# Shaping a minibinder against TsaE

The starting design is an 80-residue minibinder that lays one of its strands alongside a strand of its target, the tRNA threonylcarbamoyladenosine biosynthesis protein TsaE from Deinococci. Every structure and every effect on binding described here comes from computation, not experiment.

Target sequence: MLLKHLEDTRSVAHRLAQSLPEGALVLLTGPMGAGKTTLVQFIAQALGFQGEVTSPTYTLIHEYPSPQGLIVHIDAYRMANQEELFNLGLEDYLPEARLVLIEWGKPEVFPDSLEIRLTPTEDGRRLEIIPHGHAPLPKLA

Starting binder sequence: MLVRFQGPEISHIVALPDSLRLLSRRVDGVTVRLDVDAETLEVDGRRFRLVRQRSGRLDVSPPFASDEAARRAAEALARR

On the binder's second strand, S11 makes backbone hydrogen bonds with target E63, and I13 with target L60 and I61. Binder H12, V14 and A15 rest against target H62, T59 and L88, respectively. Just before this strand, binder I10 nestles among target F49, H62 and Y64. Binder R4 and R57 form salt bridges with target E63, and binder L2 meets target L88. Near the binder's C-terminus, E75, A78 and R79 lie against target Y58.

Each swap changes the binder, and each variant is built from and compared with the best design so far.

## The paired strand and its surroundings

Q: Are R4H and I10Y together predicted to bring stronger binding than the starting design has?

A: No, predicted binding weakens greatly. Binder R4, on the first strand, pairs with target E63, while loop residue I10 sits among the target's aromatic rings. Histidine is shorter than arginine and mostly neutral, and tyrosine is bulkier than isoleucine. Either could disturb the fit, but the variant cannot be placed reliably on the target, so the cause stays open.

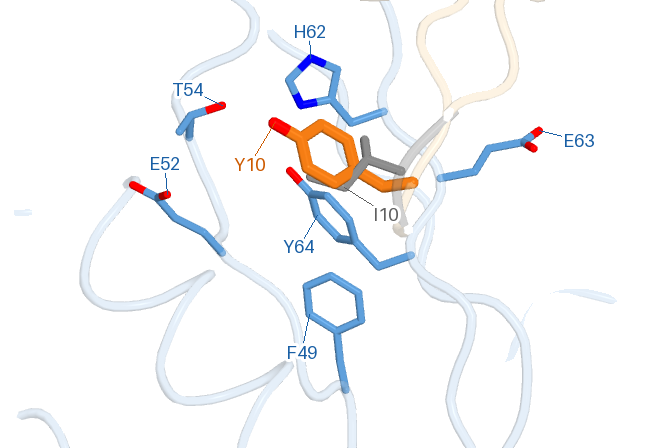
I10Y near target F49, H62 and Y64, with the old side chain gray, the new one orange and target residues blue. In every panel, a dashed line is a polar contact in that particular model; the discussion ignores those that don't recur across predictions.

Q: Would you expect A74Q to help the binder engage the target?

A: No, it is expected to hinder engagement severely. A74, on the binder's helix, only grazes target T59. With glutamine there, no dependable bound arrangement emerges. Perhaps this spot has little room beyond alanine's methyl group.

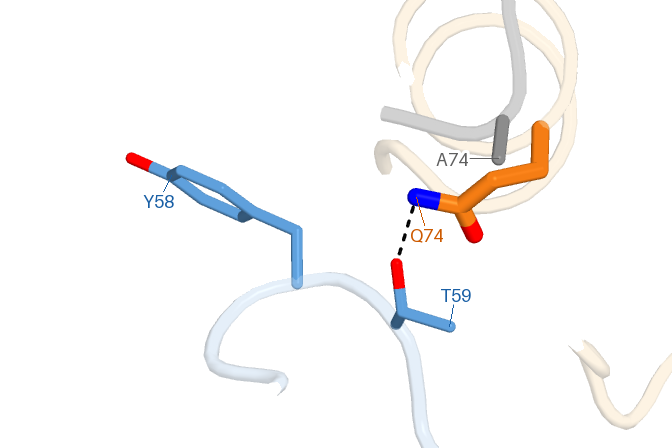
A74Q beside target Y58 and T59.

Q: Should the variant with I13K and E75D be considered a downgrade or an upgrade?

A: It is a large predicted downgrade. Binder I13 lies against target I61 and E63, and helix residue E75 against target Y58. Lysine puts a charge at the heart of the strand pairing, while aspartate shortens the helix's reach. The variant's placement is uncertain, and neither swap can be blamed alone.

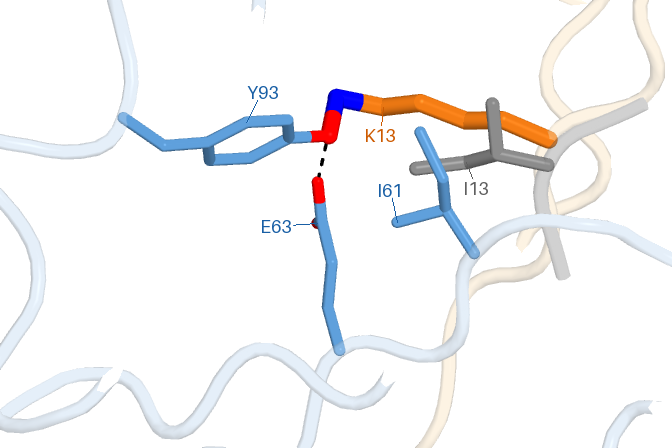
I13K with target I61, E63 and Y93.

Q: What is the expected affinity change for H12N with I13F?

A: A decrease is predicted. Asparagine removes the ring that binder H12 sets against target H62, and phenylalanine adds bulk where I13 meets target I61. Either might unsettle the paired strand, though there is no trustworthy model of the new contacts.

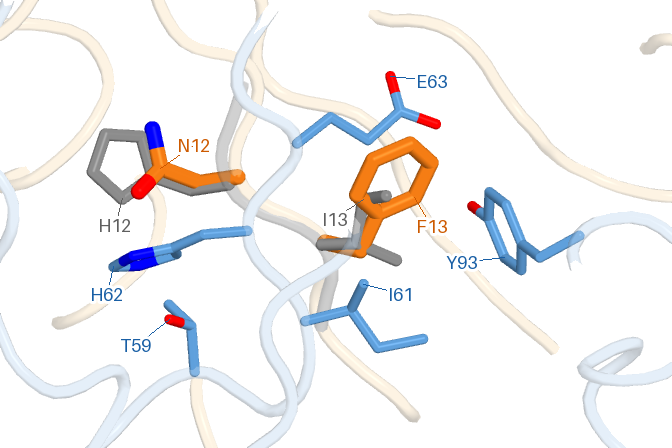
I13F and H12N with target T59, I61, H62, E63 and Y93.

Q: Does S11A bring about stronger predicted binding?

A: Yes, modelled binding strengthens, and S11A is carried forward. Alanine keeps serine's backbone hydrogen bonding and side-chain contact with target E63, so the contacts do not explain the gain. One possibility is that serine's hydroxyl gives up water at the interface without earning much in return.

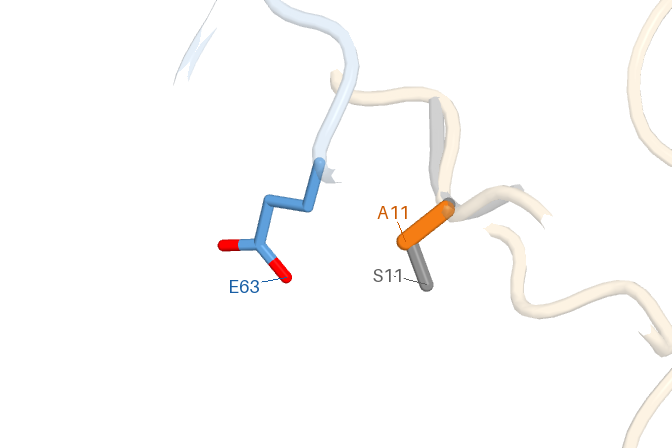
S11A next to target E63.

Q: Would you expect V14T to help engagement?

A: No, it is predicted to hinder it badly. Binder V14, on the paired strand, leans on target T59, and the variant finds no convincing position on the target. Threonine has nearly valine's shape but trades a methyl for a hydroxyl, which suggests that this contact needs a nonpolar surface.

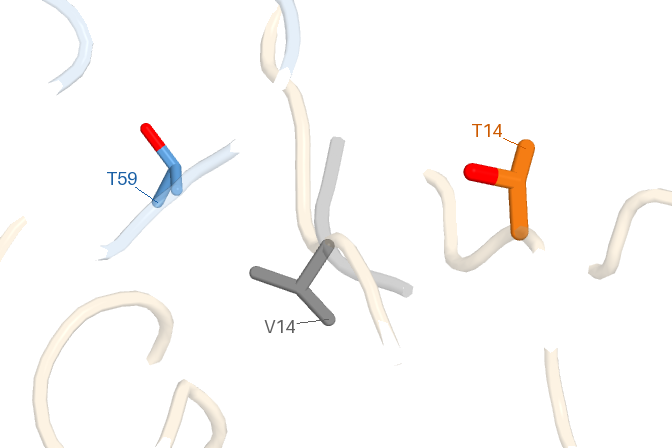
V14T near target T59, with the variant laid onto the earlier design's pose.

Q: Is the variant with M1V and R57I a step down from the best design so far?

A: No, the prediction is essentially a lateral move, and neither swap is kept. Binder position 1 just brushes target L88 with either residue. On the seventh strand, R57I exchanges a salt bridge to target E63 for contact with target Y93. The new packing may offset the lost charge pair, or that pair may matter little.

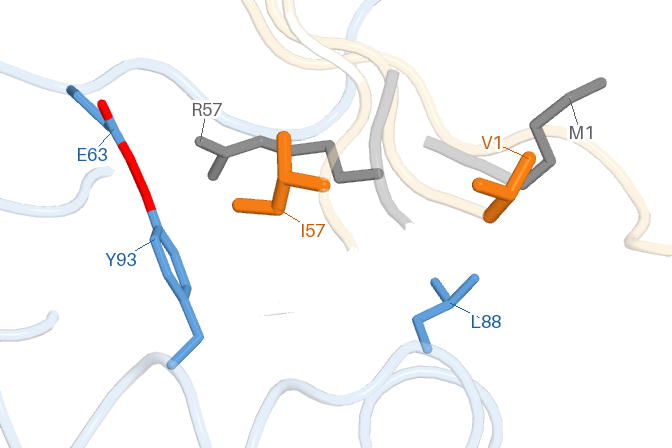
R57I and M1V with target E63, L88 and Y93.

## The aromatic patch and the adjoining strand

Q: What affinity change is expected for I10H?

A: A large decrease is predicted. Binder I10 offers a branched hydrocarbon surface to target F49, H62 and Y64. Histidine is flat and more polar, so it probably suits this patch poorly, although the modelled complex is too uncertain to show how.

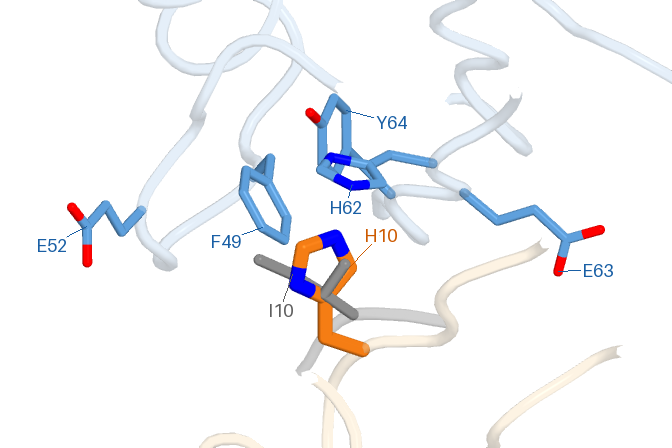
I10H with target F49, E52, H62 and Y64.

Q: Do I10R and A15M produce stronger predicted binding than the best design so far?

A: No, predicted binding weakens. Binder R10 still touches target F49 and Y64 and now reaches target E52, hydrogen bonding to its backbone, but it loses target H62. On the paired strand, M15 settles against target L60 and L88, which alanine only skims in the best design so far. Added contacts evidently need not help, though the effects of these swaps cannot be separated.

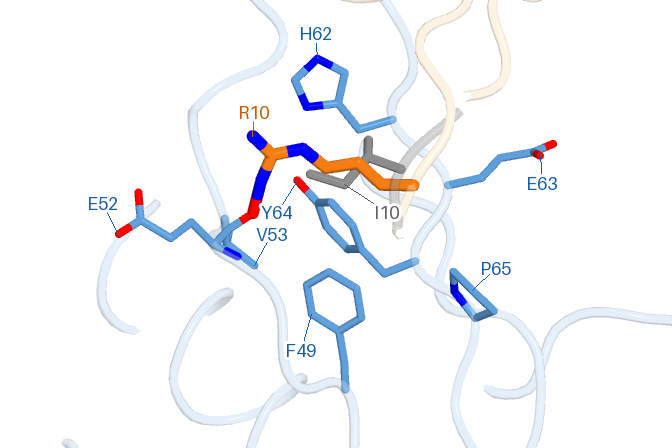
I10R with target F49, E52, H62 and Y64.

Q: Would you expect I13R to help the binder hold the target?

A: No, it is expected to be a major hindrance. Binder I13 bonds to the backbone of target I61 and rests against target I61 and E63, whereas the arginine variant has no reliable docking position. A nearby glutamate does not guarantee a useful salt bridge, and this site seems to prefer a compact, nonpolar residue.

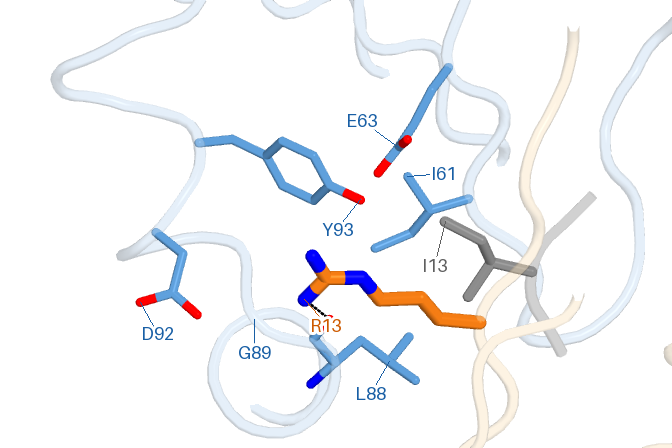
I13R with target I61, E63, D92 and Y93.

Q: Should I10L count as an upgrade or a downgrade?

A: It is a predicted downgrade. Leucine keeps contact with target Y64 but lets go of target F49 and H62, while binder I13 picks up target Y93. Leucine and isoleucine have the same atoms with different branching, so shape appears to matter in this loop as well as hydrophobicity.

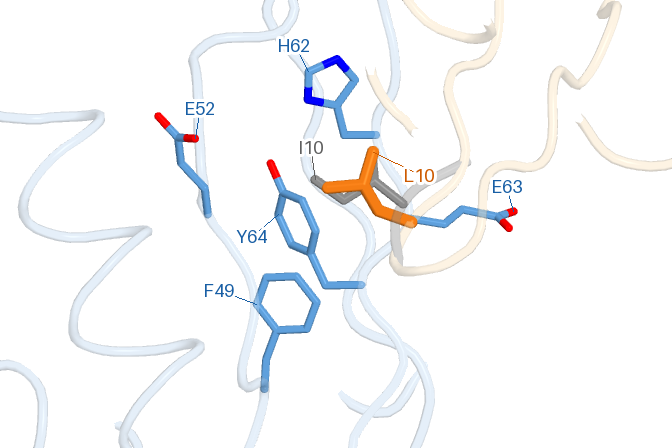
I10L with target F49, H62 and Y64.

## The C-terminus and the central interface

Q: What is the expected affinity change for R80P?

A: An increase is predicted, and R80P joins S11A in the best design so far. Arginine at the binder's last position has no lasting contact with the target, but proline rests against target Y58. Proline's rigid ring often sits well on an aromatic face, which may explain the gain. Removing a positive charge near target R78 may also help.

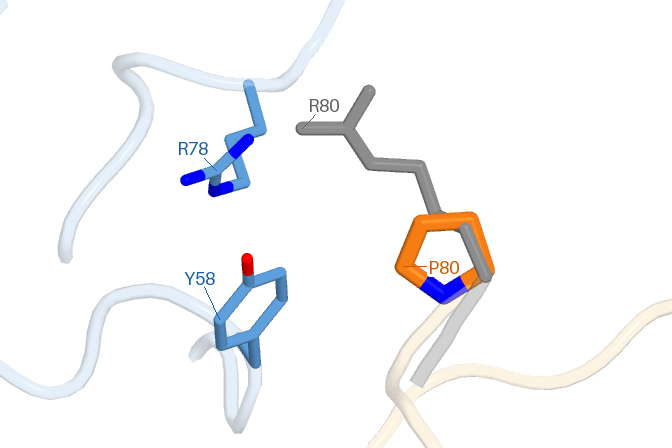
R80P with target Y58 and R78.

Q: Do I13V and T31D together strengthen predicted binding?

A: Yes, computed binding improves, and both swaps are kept. Binder V13 preserves isoleucine's contacts with target I61 and E63. It also restores backbone hydrogen bonding with target L60, present at the start but since lost, so the smaller side chain may let the strands sit closer. Position 31, on the binder's fourth strand, has no steady contact before or after. That makes valine the easier explanation, but neither swap is tested alone.

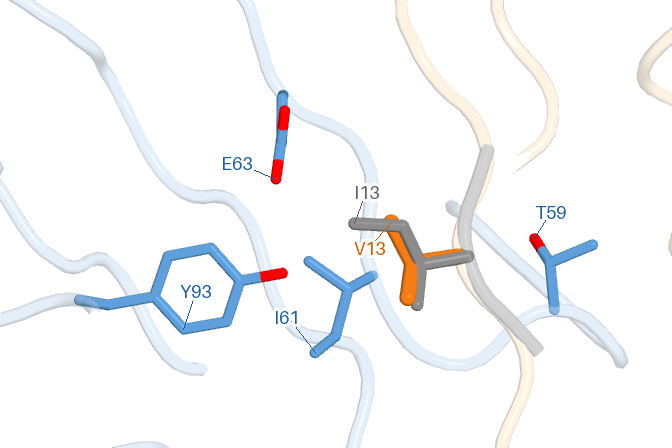
I13V with target T59, I61, E63 and Y93.

Q: Would you expect I10Y on its own to aid engagement?

A: No, the prediction is a severe setback. Like isoleucine, tyrosine touches target F49, H62 and Y64. However, binder V13 loses its backbone bond to target L60, and binder E75 loses the hydrogen bond to target T57 that it has in the best design so far. The larger ring may nudge the whole binder out of position.

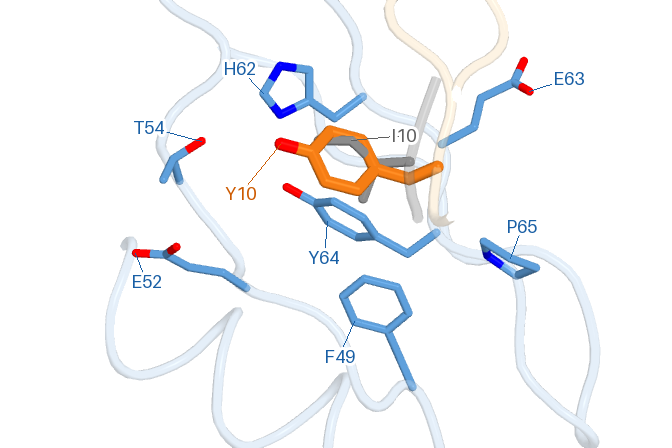
I10Y with target F49, H62, Y64 and P65.

Q: Does A78Y amount to a step down or a step up?

A: It is predicted to be a large step down. Binder position 78, on the helix, meets target Y58 as either alanine or tyrosine. With tyrosine, though, binder P80 parts from that same ring, and binder E75 no longer bonds to target T57. The added bulk seems to crowd out its neighbors.

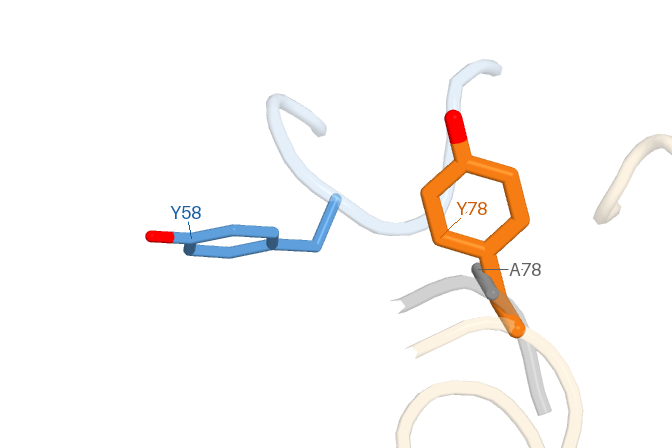
A78Y beside target Y58.

Q: What change in affinity is expected from I10A?

A: A decrease is predicted. Alanine reaches target Y64 but falls short of target F49 and H62. Binder E9 gains contact with target G51, while the hydrogen bonds from binder V13 to target L60 and binder E75 to target T57 disappear. A methyl group is probably too small to anchor this loop.

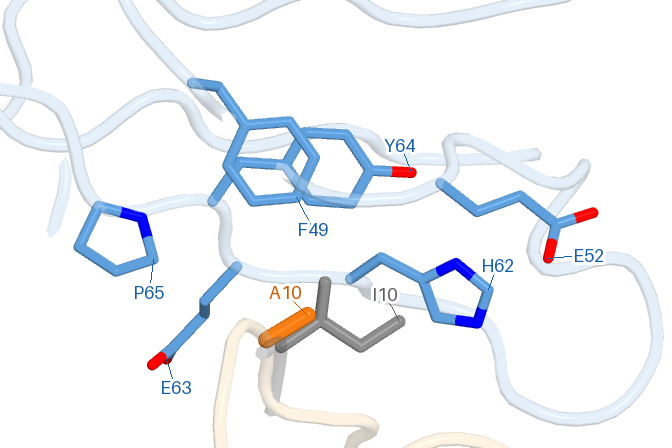
I10A with target F49, H62 and Y64.

## The edges of the interface

Q: Does A15R lead to stronger modelled binding?

A: No, modelled binding weakens. Arginine on the paired strand retains alanine's contact with target L88 and adds a salt bridge to target E84, but binder E75 loses its bond to target T57. The new charge pair may not repay the cost of confining a long side chain and stripping away its water.

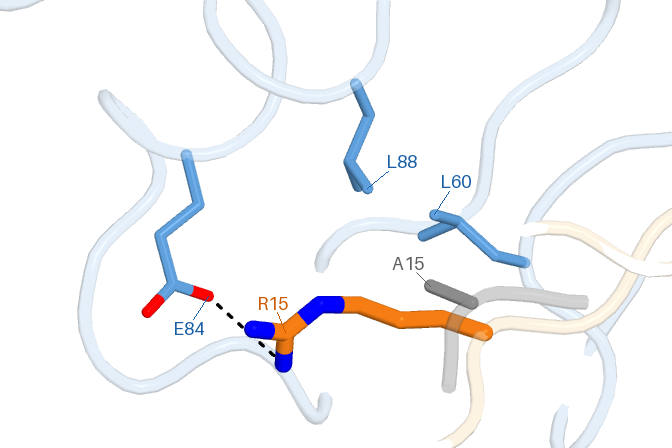
A15R with target L60, E84 and L88.

Q: Would you expect P80R to help the binder engage?

A: No, it is predicted to hinder engagement greatly. Restoring arginine removes proline's contact with target Y58 and sets a positive charge close to target R78. The bond between binder E75 and target T57 also goes. Lost packing and charge repulsion probably both contribute, in keeping with the earlier gain from R80P.

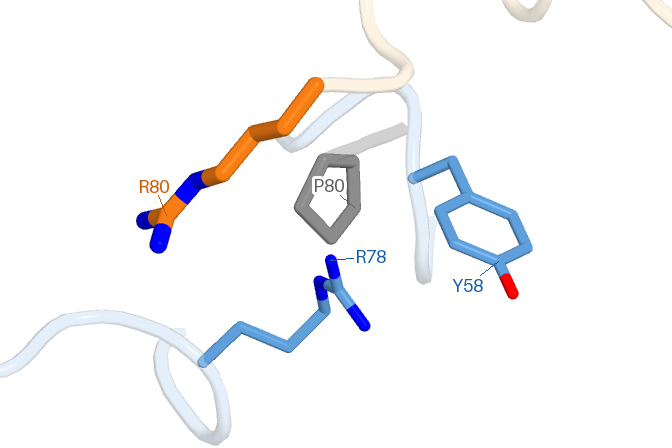
P80R with target Y58 and R78.

Q: Should M1F be regarded as a downgrade or an upgrade?

A: It is a predicted downgrade. At the start of the binder's first strand, methionine and phenylalanine each make only glancing contact with target L88, so local contacts offer no explanation. Binder E75 again loses its bond to target T57, but that happens with such varied swaps that it may simply be a fragile contact.

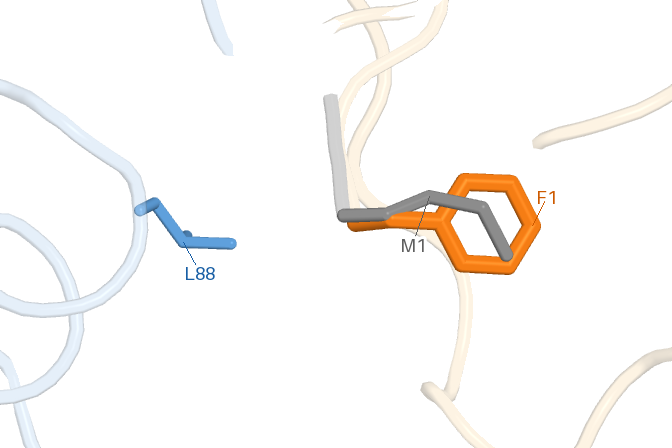
M1F near target L88.

## The interface as a whole

The best design overall carries S11A, I13V, T31D and R80P. It is predicted to bind far better than the starting design, and its interface is modelled with confidence.

Final binder sequence: MLVRFQGPEIAHVVALPDSLRLLSRRVDGVDVRLDVDAETLEVDGRRFRLVRQRSGRLDVSPPFASDEAARRAAEALARP

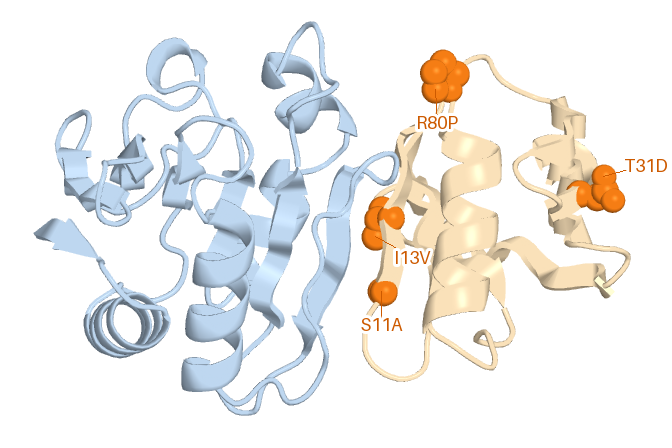
The final complex, with the target pale blue, the binder pale orange and side chains that differ from the start as orange spheres.

The predictions favor a binder strand that pairs with the backbone of target L60, I61 and E63 and carries mostly compact, nonpolar side chains: alanine at binder positions 11 and 15, and valine at 13 and 14. Among them, binder H12 hydrogen bonds to target H62. At binder position 10, isoleucine suits the patch of target F49, H62 and Y64 better than any alternative tried.

Around target Y58, the favored arrangement is small alanines at binder positions 74 and 78, proline at 80, and a glutamate at 75 that reaches target T57. Binder L2 covers target L88, and binder R4 and R57 complement target E63, although R57 appears replaceable.

The predictions argue against positive charge at binder positions 13, 15 and 80, a hydroxyl at 14, extra bulk at 74 or 78, and a change of shape at 10. On this surface, they favor side chains that preserve the close fit of the strands over longer ones that reach for extra contacts.